# Nanobody mutations at a charged helical site on a HicA family toxin

The site on this type II toxin-antitoxin system HicA family toxin, from Bacillales, posed a mixed chemical problem. Its helices carried aromatic and aliphatic side chains among glutamates, lysines and arginine, beside a tyrosine-bearing tail. A binder had to cover nonpolar surface without stranding the neighbouring charges.

All structures and effects on binding described here came from computational prediction, not from experiment.

Target sequence: MSRIEKKFEKIIRSPDNTDWRELETLIKYYGCQVKEGRSHKIVFHKIRNRPLTISVHGGKVKTVYVKEIIKLIEEIREEDNYD

Starting nanobody (VHH): QVQLVESGGGLVQAGDSLRLSCAASGRTLIFIAMGWFRQAPGKERERVASIGLLGDRIDYADSVKGRFTISRDNAKRTLYLQMNTLKPEDTAVYYCAAKTPSGKTYWGQGTQVTVSS

Folding the sequences together gives this model.
């Protein structure tokens, strides 16, 4: 199992209060860019017209935002061939 | 190592229903996407339906919309395709596919679906 698959599995098994550093590593693997805001992270990917805004509190990310990231990754992989 | 095994195919008459299943065995992997594909003789393999890990991102080929329903049970590591109102044009070998977060794709060996008029 690749390192990215292990990281993805860890996040999916326990999505509540996911460590932002773990999530950031994952999304950068998929080609996302991250900008720092005052109390949140702004996540960009070329596949979308609008950035995704993620609230981070004490280095943790709530499940609702983790699910938004999973949906983005699903979109990115749907653009790939099934070969 | 992961294996995908399809089941539920067979010979039916136009208008009948079939339910396909695809069970994953071997190493426990999380699939970011799963899908059903089909290939009729002399034709290229085409996507029939796909479903994301969370279950709410679902796509269908236009030819099956309203007749086929894809679903997945993550706890059982199983993918389903409910095929209603089958037509002779649906005759094909149906393949299960699953994609890992790293982008690797696993394929099943296929199950034959034959729809006679």
């Amino acid at each position: 199992m690749s390192r990215i698959e292990k990281k993805f599995e860890k996040i999916i098994r326990s999505p509540d209060n996911t460590d932002w550093r773990e999530l950031e590593t994952l999304i950068k693997y998929y080609g996302c860019q991250v900008k720092e805001g005052r109390s949140h992270k702004i996540v960009f990917h070329k596949i979308r017209n609008r950035p995704l805004t993620i609230s981070v509190h004490g280095g943790k990310v709530k499940t609702v935002y983790v699910k938004e990231i999973i949906k983005l990754i699903e979109e990115i992989r749907e653009e790939d061939n099934y070969d | 190592q992961v294996q995908l095994v399809e089941s539920g195919g067979g010979l039916v008459q136009a208008g009948d229903s079939l339910r396909l299943s695809c069970a994953a065995s071997g190493r426990t992997l999380i699939f970011i996407a799963m899908g059903w594909f089909r290939q009729a003789p002399g034709k290229e393999r085409e996507r029939v339906a796909s479903i994301g890990l969370l279950g709410d991102r679902i796509d269908y080929a236009d030819s099956v919309k309203g007749r086929f329903t894809i679903s997945r049970d993550n706890a059982k590591r199983t993918l389903y395709l409910q095929m209603n109102t089958l037509k002779p044009e649906d005759t094909a070998v149906y393949y299960c596919a699953a994609k890992t977060p790293s982008g690797k794709t696993y394929w099943g060996q296929g199950t034959q679906v034959t729809v006679s008029s």

Residues were numbered sequentially along each chain, not by an antibody scheme. All mutations were in the binder. Each mutant was made from, and compared with, the best design so far, called the incumbent.

## D56→L and R57→N

In CDR2, D56 formed a salt bridge with target K71 while lying near the like-charged E74, and R57 paired with target E75. With leucine and asparagine in their places, predicted affinity fell, and the starting design remained the incumbent. L56 scarcely reached target K71, while N57 hydrogen-bonded to the K71 backbone and to E74. These neutral contacts probably could not replace the lost ion pairs.

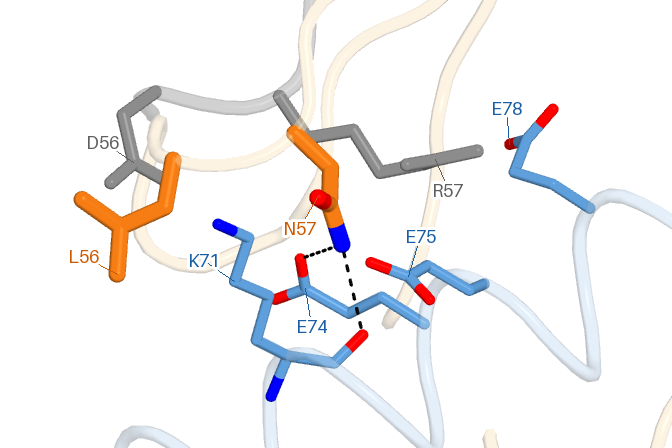
R57→N and D56→L near target K71, E74, E75 and E78, with old side chains gray, new ones orange and target residues blue. Here and below, any dashes link polar atoms that lie close in one sampled model; the text goes by what most predictions agree on, which may be fewer bonds.

## T100→I and P101→E

In CDR3, T100 hydrogen-bonded to target E5. P101 lay against target E5 and F8, and its backbone bonded to Y30 and R77. The mutant was predicted to bind far more weakly and was dropped. It could not be placed reliably on the target. Losing the rigid proline and bringing a carboxylate near target E5 were plausible causes, although neither mutation was tested alone.

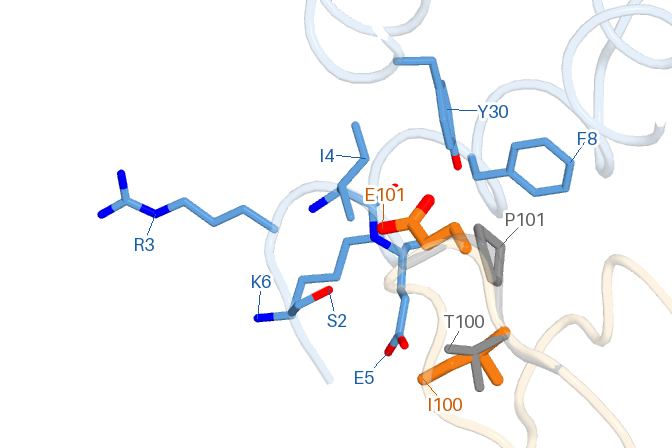
P101→E and T100→I laid onto the earlier pose, near target E5, F8 and Y30.

## L54→H and D59→G

L54 of CDR2 rested on target K67, I70 and K71 and made a backbone hydrogen bond to E74. D59 sat near the like-charged target E78. The modelled interface deteriorated, so neither mutation was kept. H54 only grazed target E74, G59 made no lasting contact, and binder L53 and D56 lost their bonds to target E74 and K71, respectively. Poorer nonpolar packing probably outweighed any relief of repulsion.

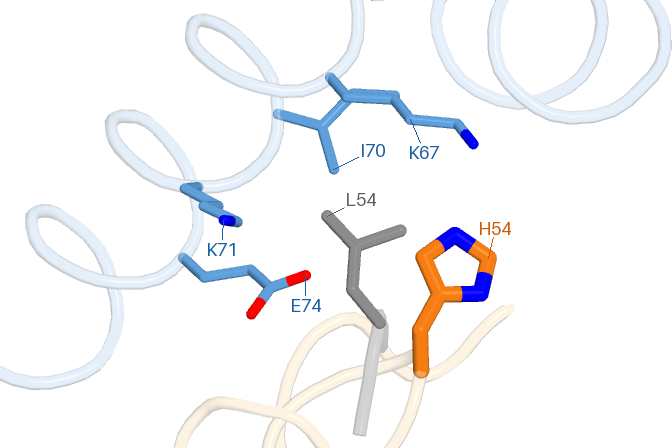
L54→H beside target K67, I70, K71 and E74.

## R27→K, M34→I and K99→N

In CDR1, R27 touched target M1, and M34 brushed Y82. K99 of CDR3 lay along target R77 and Y82 and bonded to the N81 backbone. Predicted affinity fell steeply, and the incumbent stood. No dependable pose emerged. Asparagine may have been too short to reach the tail as lysine did, but the other mutations could also have contributed.

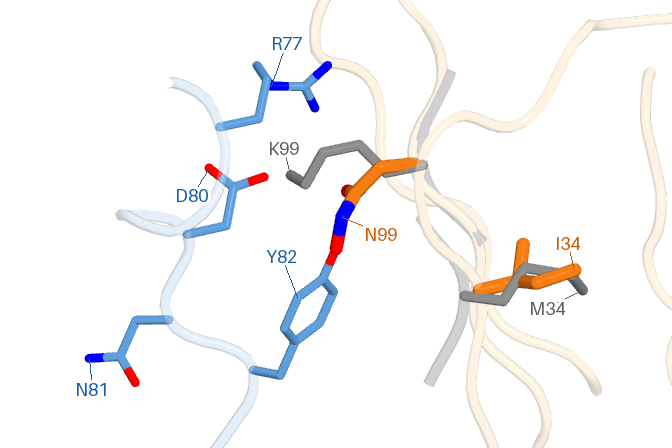
K99→N and M34→I with target R77, D80, N81 and Y82.

## D56→E

This mutation lengthened the CDR2 acid that paired with target K71 and lay near E74. Predicted affinity was essentially unchanged, and aspartate was retained. E56 kept the salt bridge, and binder R47 gained another with target E78. The position appeared to accept either acid.

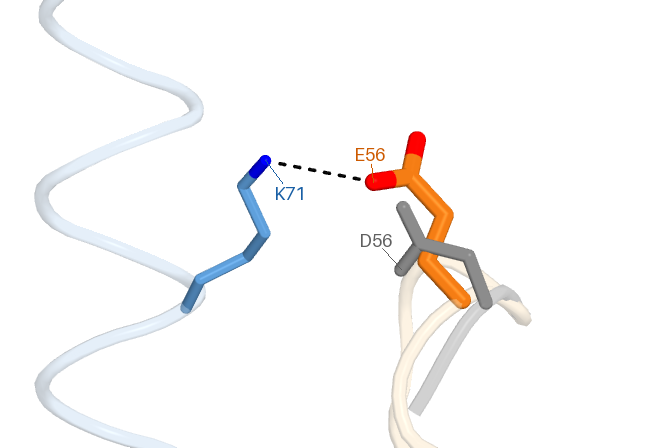
D56→E beside target K71.

## I32→M and R57→K

I32 of CDR1 nestled among target F8, I73, E74 and R77, while R57 paired with target E75. The mutations were expected to reduce affinity greatly and were discarded. The model found no convincing arrangement of the complex. Since lysine preserved the charge, suspicion fell on replacing a branched, well-enclosed isoleucine with flexible methionine, though this was not isolated.

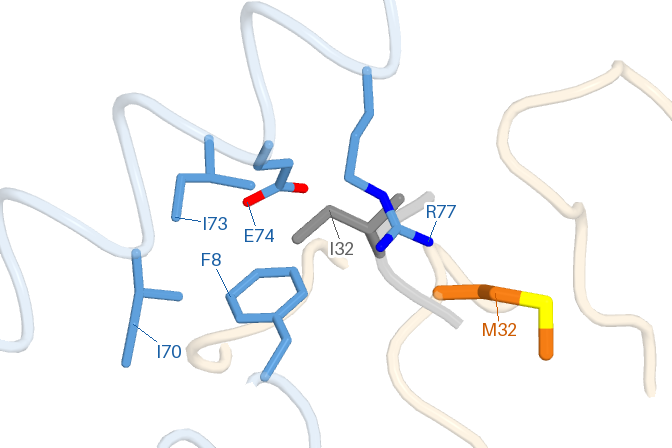
I32→M among target F8, I70, I73, E74 and R77.

## L53→S, A97→S and T105→P

L53 of CDR2 covered target F8 and I12 and bonded to E74 through its backbone. In CDR3, A97 and T105 both touched target Y82. This mutant was predicted to bind more weakly and was not adopted. S53 added a hydrogen bond to target E74 but no longer reached I12, and S97 and P105 largely withdrew from Y82. Binder D56 also lost its salt bridge. Reduced nonpolar coverage in both regions was a likely cause.

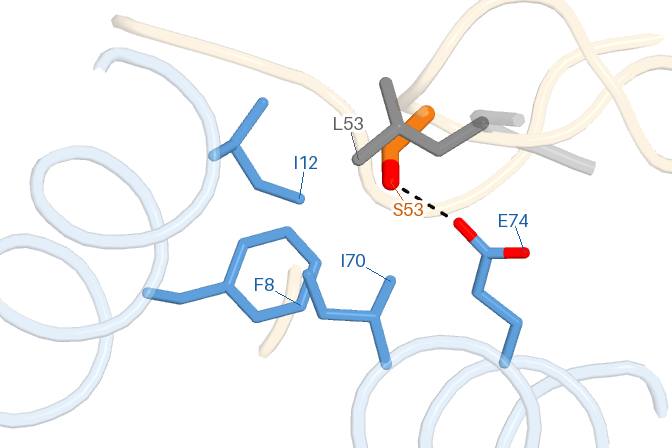
L53→S near target F8, I12, I70 and E74.

## L29→V and F31→L

Within CDR1, L29 touched target M1, and F31 had no persistent partner. The modelled interface was about as good as before, and the incumbent stayed. V29 lay against target E5, L31 remained unengaged, and binder R27 gained a salt bridge with E5. This edge of the interface seemed able to trade contacts at little cost.

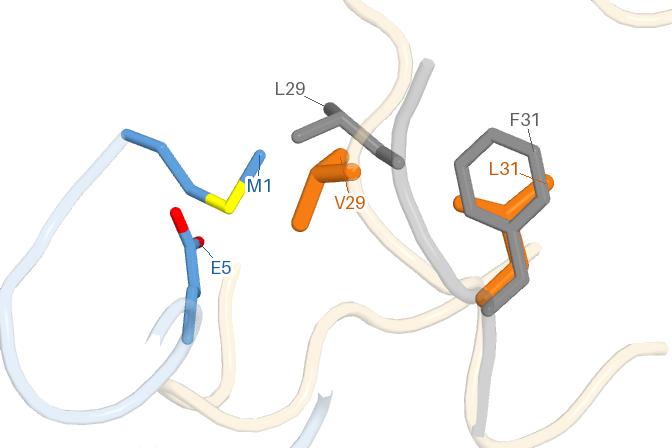
L29→V and F31→L with target M1 and E5.

## S102→T and T105→Q

In CDR3, S102 hydrogen-bonded to target E5 and, through its backbone, to R77. T105 rested on target Y82. Predicted affinity rose, and this mutant became the incumbent. T102 kept the bond to target E5 and also touched I4 and Y29. Q105 lay against target Y82 and D83 and bonded to the N81 and D83 backbone, while binder K99 shifted its bonds to the R77 and D80 backbone. Glutamine's longer reach may have secured the tail, but either mutation could have contributed.

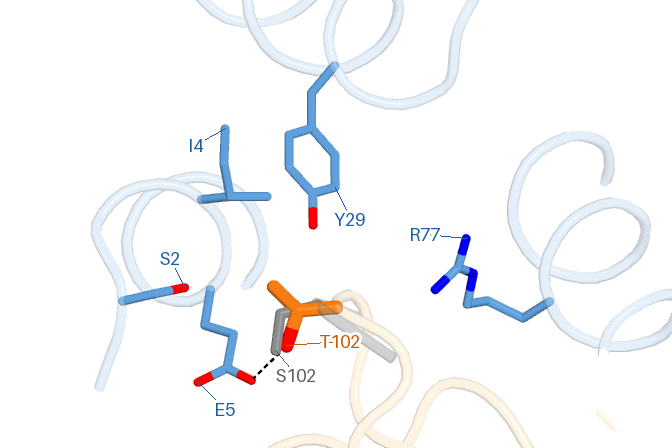
S102→T near target I4, E5, Y29 and R77.

## R27→L, T28→P and T100→I

R27 and, marginally, T28 touched target M1 from CDR1, while T100 of CDR3 bonded to target E5. Predicted affinity held roughly level, and the mutations were set aside. L27 disengaged, P28 settled against target M1 and E5, and I100 hardly met E5. The T100 hydrogen bond thus seemed dispensable in this context, pointing to P101→E as the likelier problem in the earlier pair.

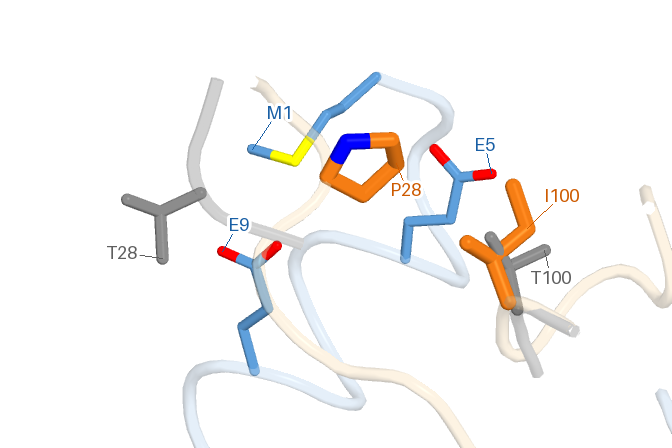
T28→P and T100→I near target M1, E5 and E9, with the old binder laid onto the new pose.

## T102→H

T102 of CDR3 touched target I4, E5 and Y29 and hydrogen-bonded to E5. With histidine there, the modelled interface deteriorated, so threonine stayed. H102 contacted target S2, I4 and Y29 and bonded to Y29, but gave up E5. Binder I30 also lost touch with target I12. A small hydroxyl directed at E5 apparently suited this spot better than a bulky ring.

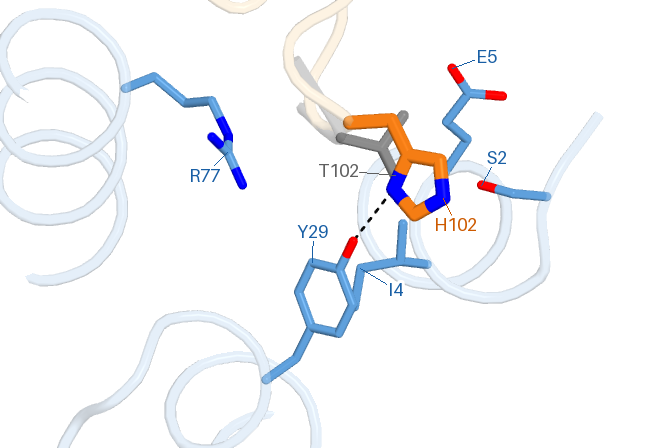
T102→H near target S2, I4, E5 and Y29.

## G52→H and G103→D

G52 of CDR2 and G103 of CDR3 only skimmed target E74 and R77, respectively. The mutant was predicted to bind much more weakly and was rejected. H52 lay against target E74, and D103 formed a salt bridge with R77. However, binder I32, D56 and K99 lost contacts with target R77, K71 and D80, respectively. Side chains at one or both glycine positions may have distorted the loops.

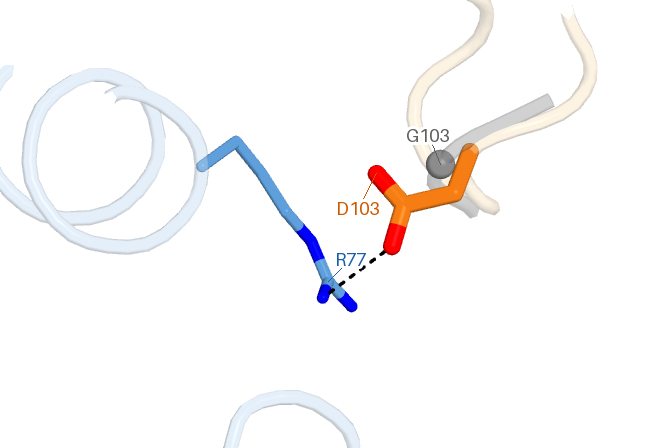
G103→D beside target R77.

## A33→V

A33 of CDR1 made only glancing contact with target Y82. Valine was expected to enhance affinity, and this mutant took over as the incumbent. V33 fitted against target E74, R77 and E78, although binder L29 left target M1. The added methyl groups probably filled space beside the aliphatic stems of these charged residues, which can serve as nonpolar surface.

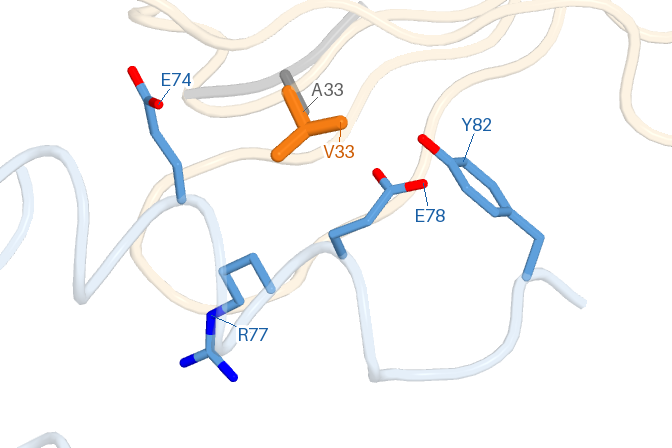
A33→V with target E74, R77, E78 and Y82.

## L29→V, D56→E and T102→S

L29 of CDR1 now had no stable partner, and D56 of CDR2 paired with target K71 near E74. T102 of CDR3 touched target I4 and bonded to E5 and R77. The modelled interface improved, and all three mutations were carried forward. V29 remained free, E56 kept the salt bridge without the close approach to target E74, and S102 kept its hydrogen bonds. Binder P101 regained contact with target E5. These small shifts did not clearly explain the gain, particularly as D56→E alone had made no difference earlier.

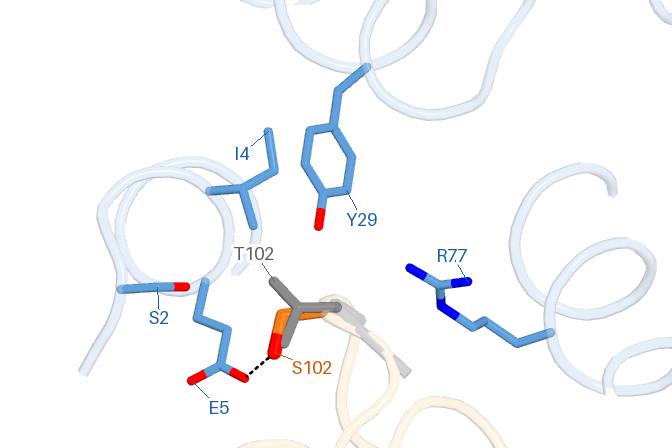
T102→S near target I4, E5, Y29 and R77.

## I32→V, R57→Y and S102→M

I32 sat among target F8, I73, E74 and R77. R57 lay along target K71 and E75, and S102 bonded to target E5 and R77. Predicted affinity fell sharply, leaving the incumbent in place. No trustworthy binding geometry was obtained. Less bulk at binder position 32, the lost charge at 57 and the missing hydroxyl at 102 were all possible causes.

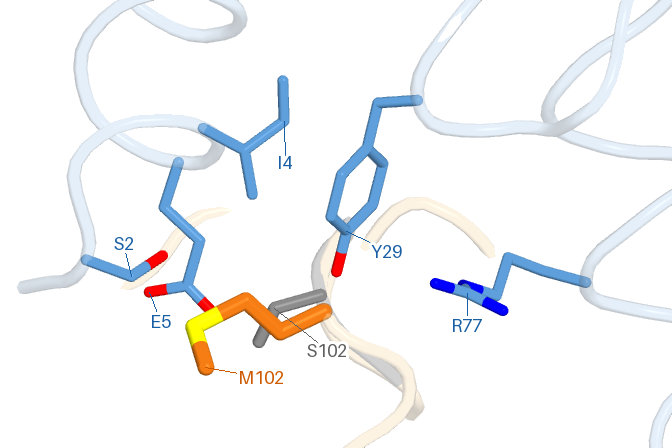
S102→M laid onto the earlier pose, near target I4, E5, Y29 and R77.

## I32→N and G103→Q

I32 occupied the patch around target F8 and I73, while G103 lay at the edge of target R77. This pair was expected to reduce affinity severely and was not kept. The placement of the binder became uncertain. An amide in a nonpolar niche and a side chain in place of glycine could each have been disruptive.

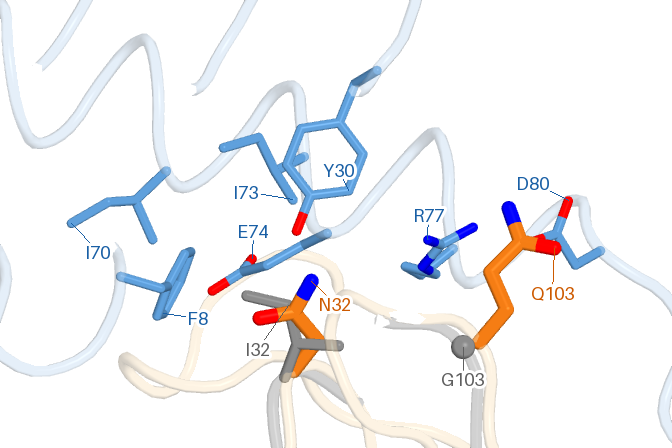
I32→N and G103→Q laid onto the earlier pose, near target F8, I73, E74 and R77.

## L54→S, T100→G and P101→V

L54 covered target K67, I70 and K71, T100 bonded to target E5, and P101 rested on target E5 and F8. The mutant was predicted to bind far more weakly, and the incumbent was retained. No well-defined complex resulted. The mutations probably stripped packing from CDR2 while loosening CDR3, though their effects could not be separated.

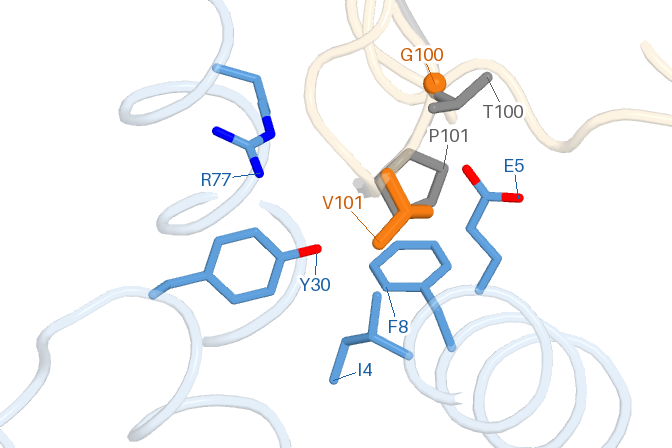
P101→V and T100→G laid onto the earlier pose, near target E5, F8, Y30 and R77.

## The resulting design

The best design carried L29→V, A33→V, D56→E and T105→Q, with position 102 back at serine. It had a confidently modelled interface and was predicted to bind far more tightly than the starting nanobody.

Final sequence: QVQLVESGGGLVQAGDSLRLSCAASGRTVIFIVMGWFRQAPGKERERVASIGLLGERIDYADSVKGRFTISRDNAKRTLYLQMNTLKPEDTAVYYCAAKTPSGKQYWGQGTQVTVSS

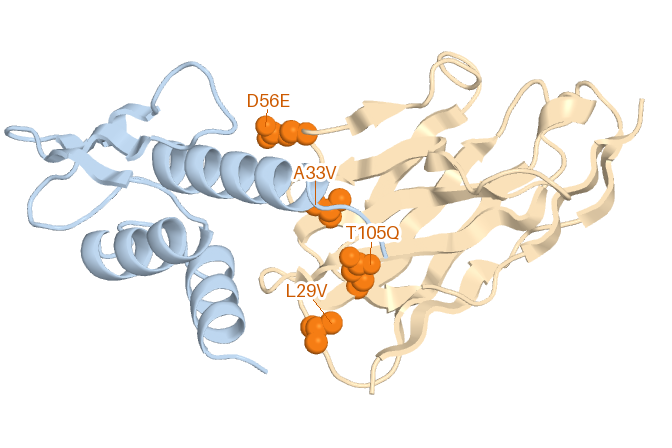
The final complex, with the target pale blue, the binder pale orange and side chains that differ from the start as orange spheres.

## What the predictions favored at this site

The predictions favored branched nonpolar side chains against the helices: binder I30, I32 and L53 around target F8, L54 on I70, and V33 against E74, R77 and E78. Only valine at 33 was shown by a single mutation to raise predicted affinity. In CDR3, they favored P101 against target F8 and a small hydroxyl at 102 for target E5.

At the rim, the preferred designs kept an acid at binder position 56 for target K71 and arginine at 57 beside E75. Along the tail, the long polar binder residues K99 and Q105 bonded to the target backbone, while F37, A97 and W107 helped enclose target Y82. Binder positions 27–29 and 31 appeared more permissive.

The predictions argued against replacing I32 or P101, placing polar residues at 53 or 54, and adding side chains at G52 or G103, although this evidence came from combined mutations. Bulk at 102 was also disfavored. New hydrogen bonds and salt bridges did not raise predicted affinity when they came at the expense of established packing.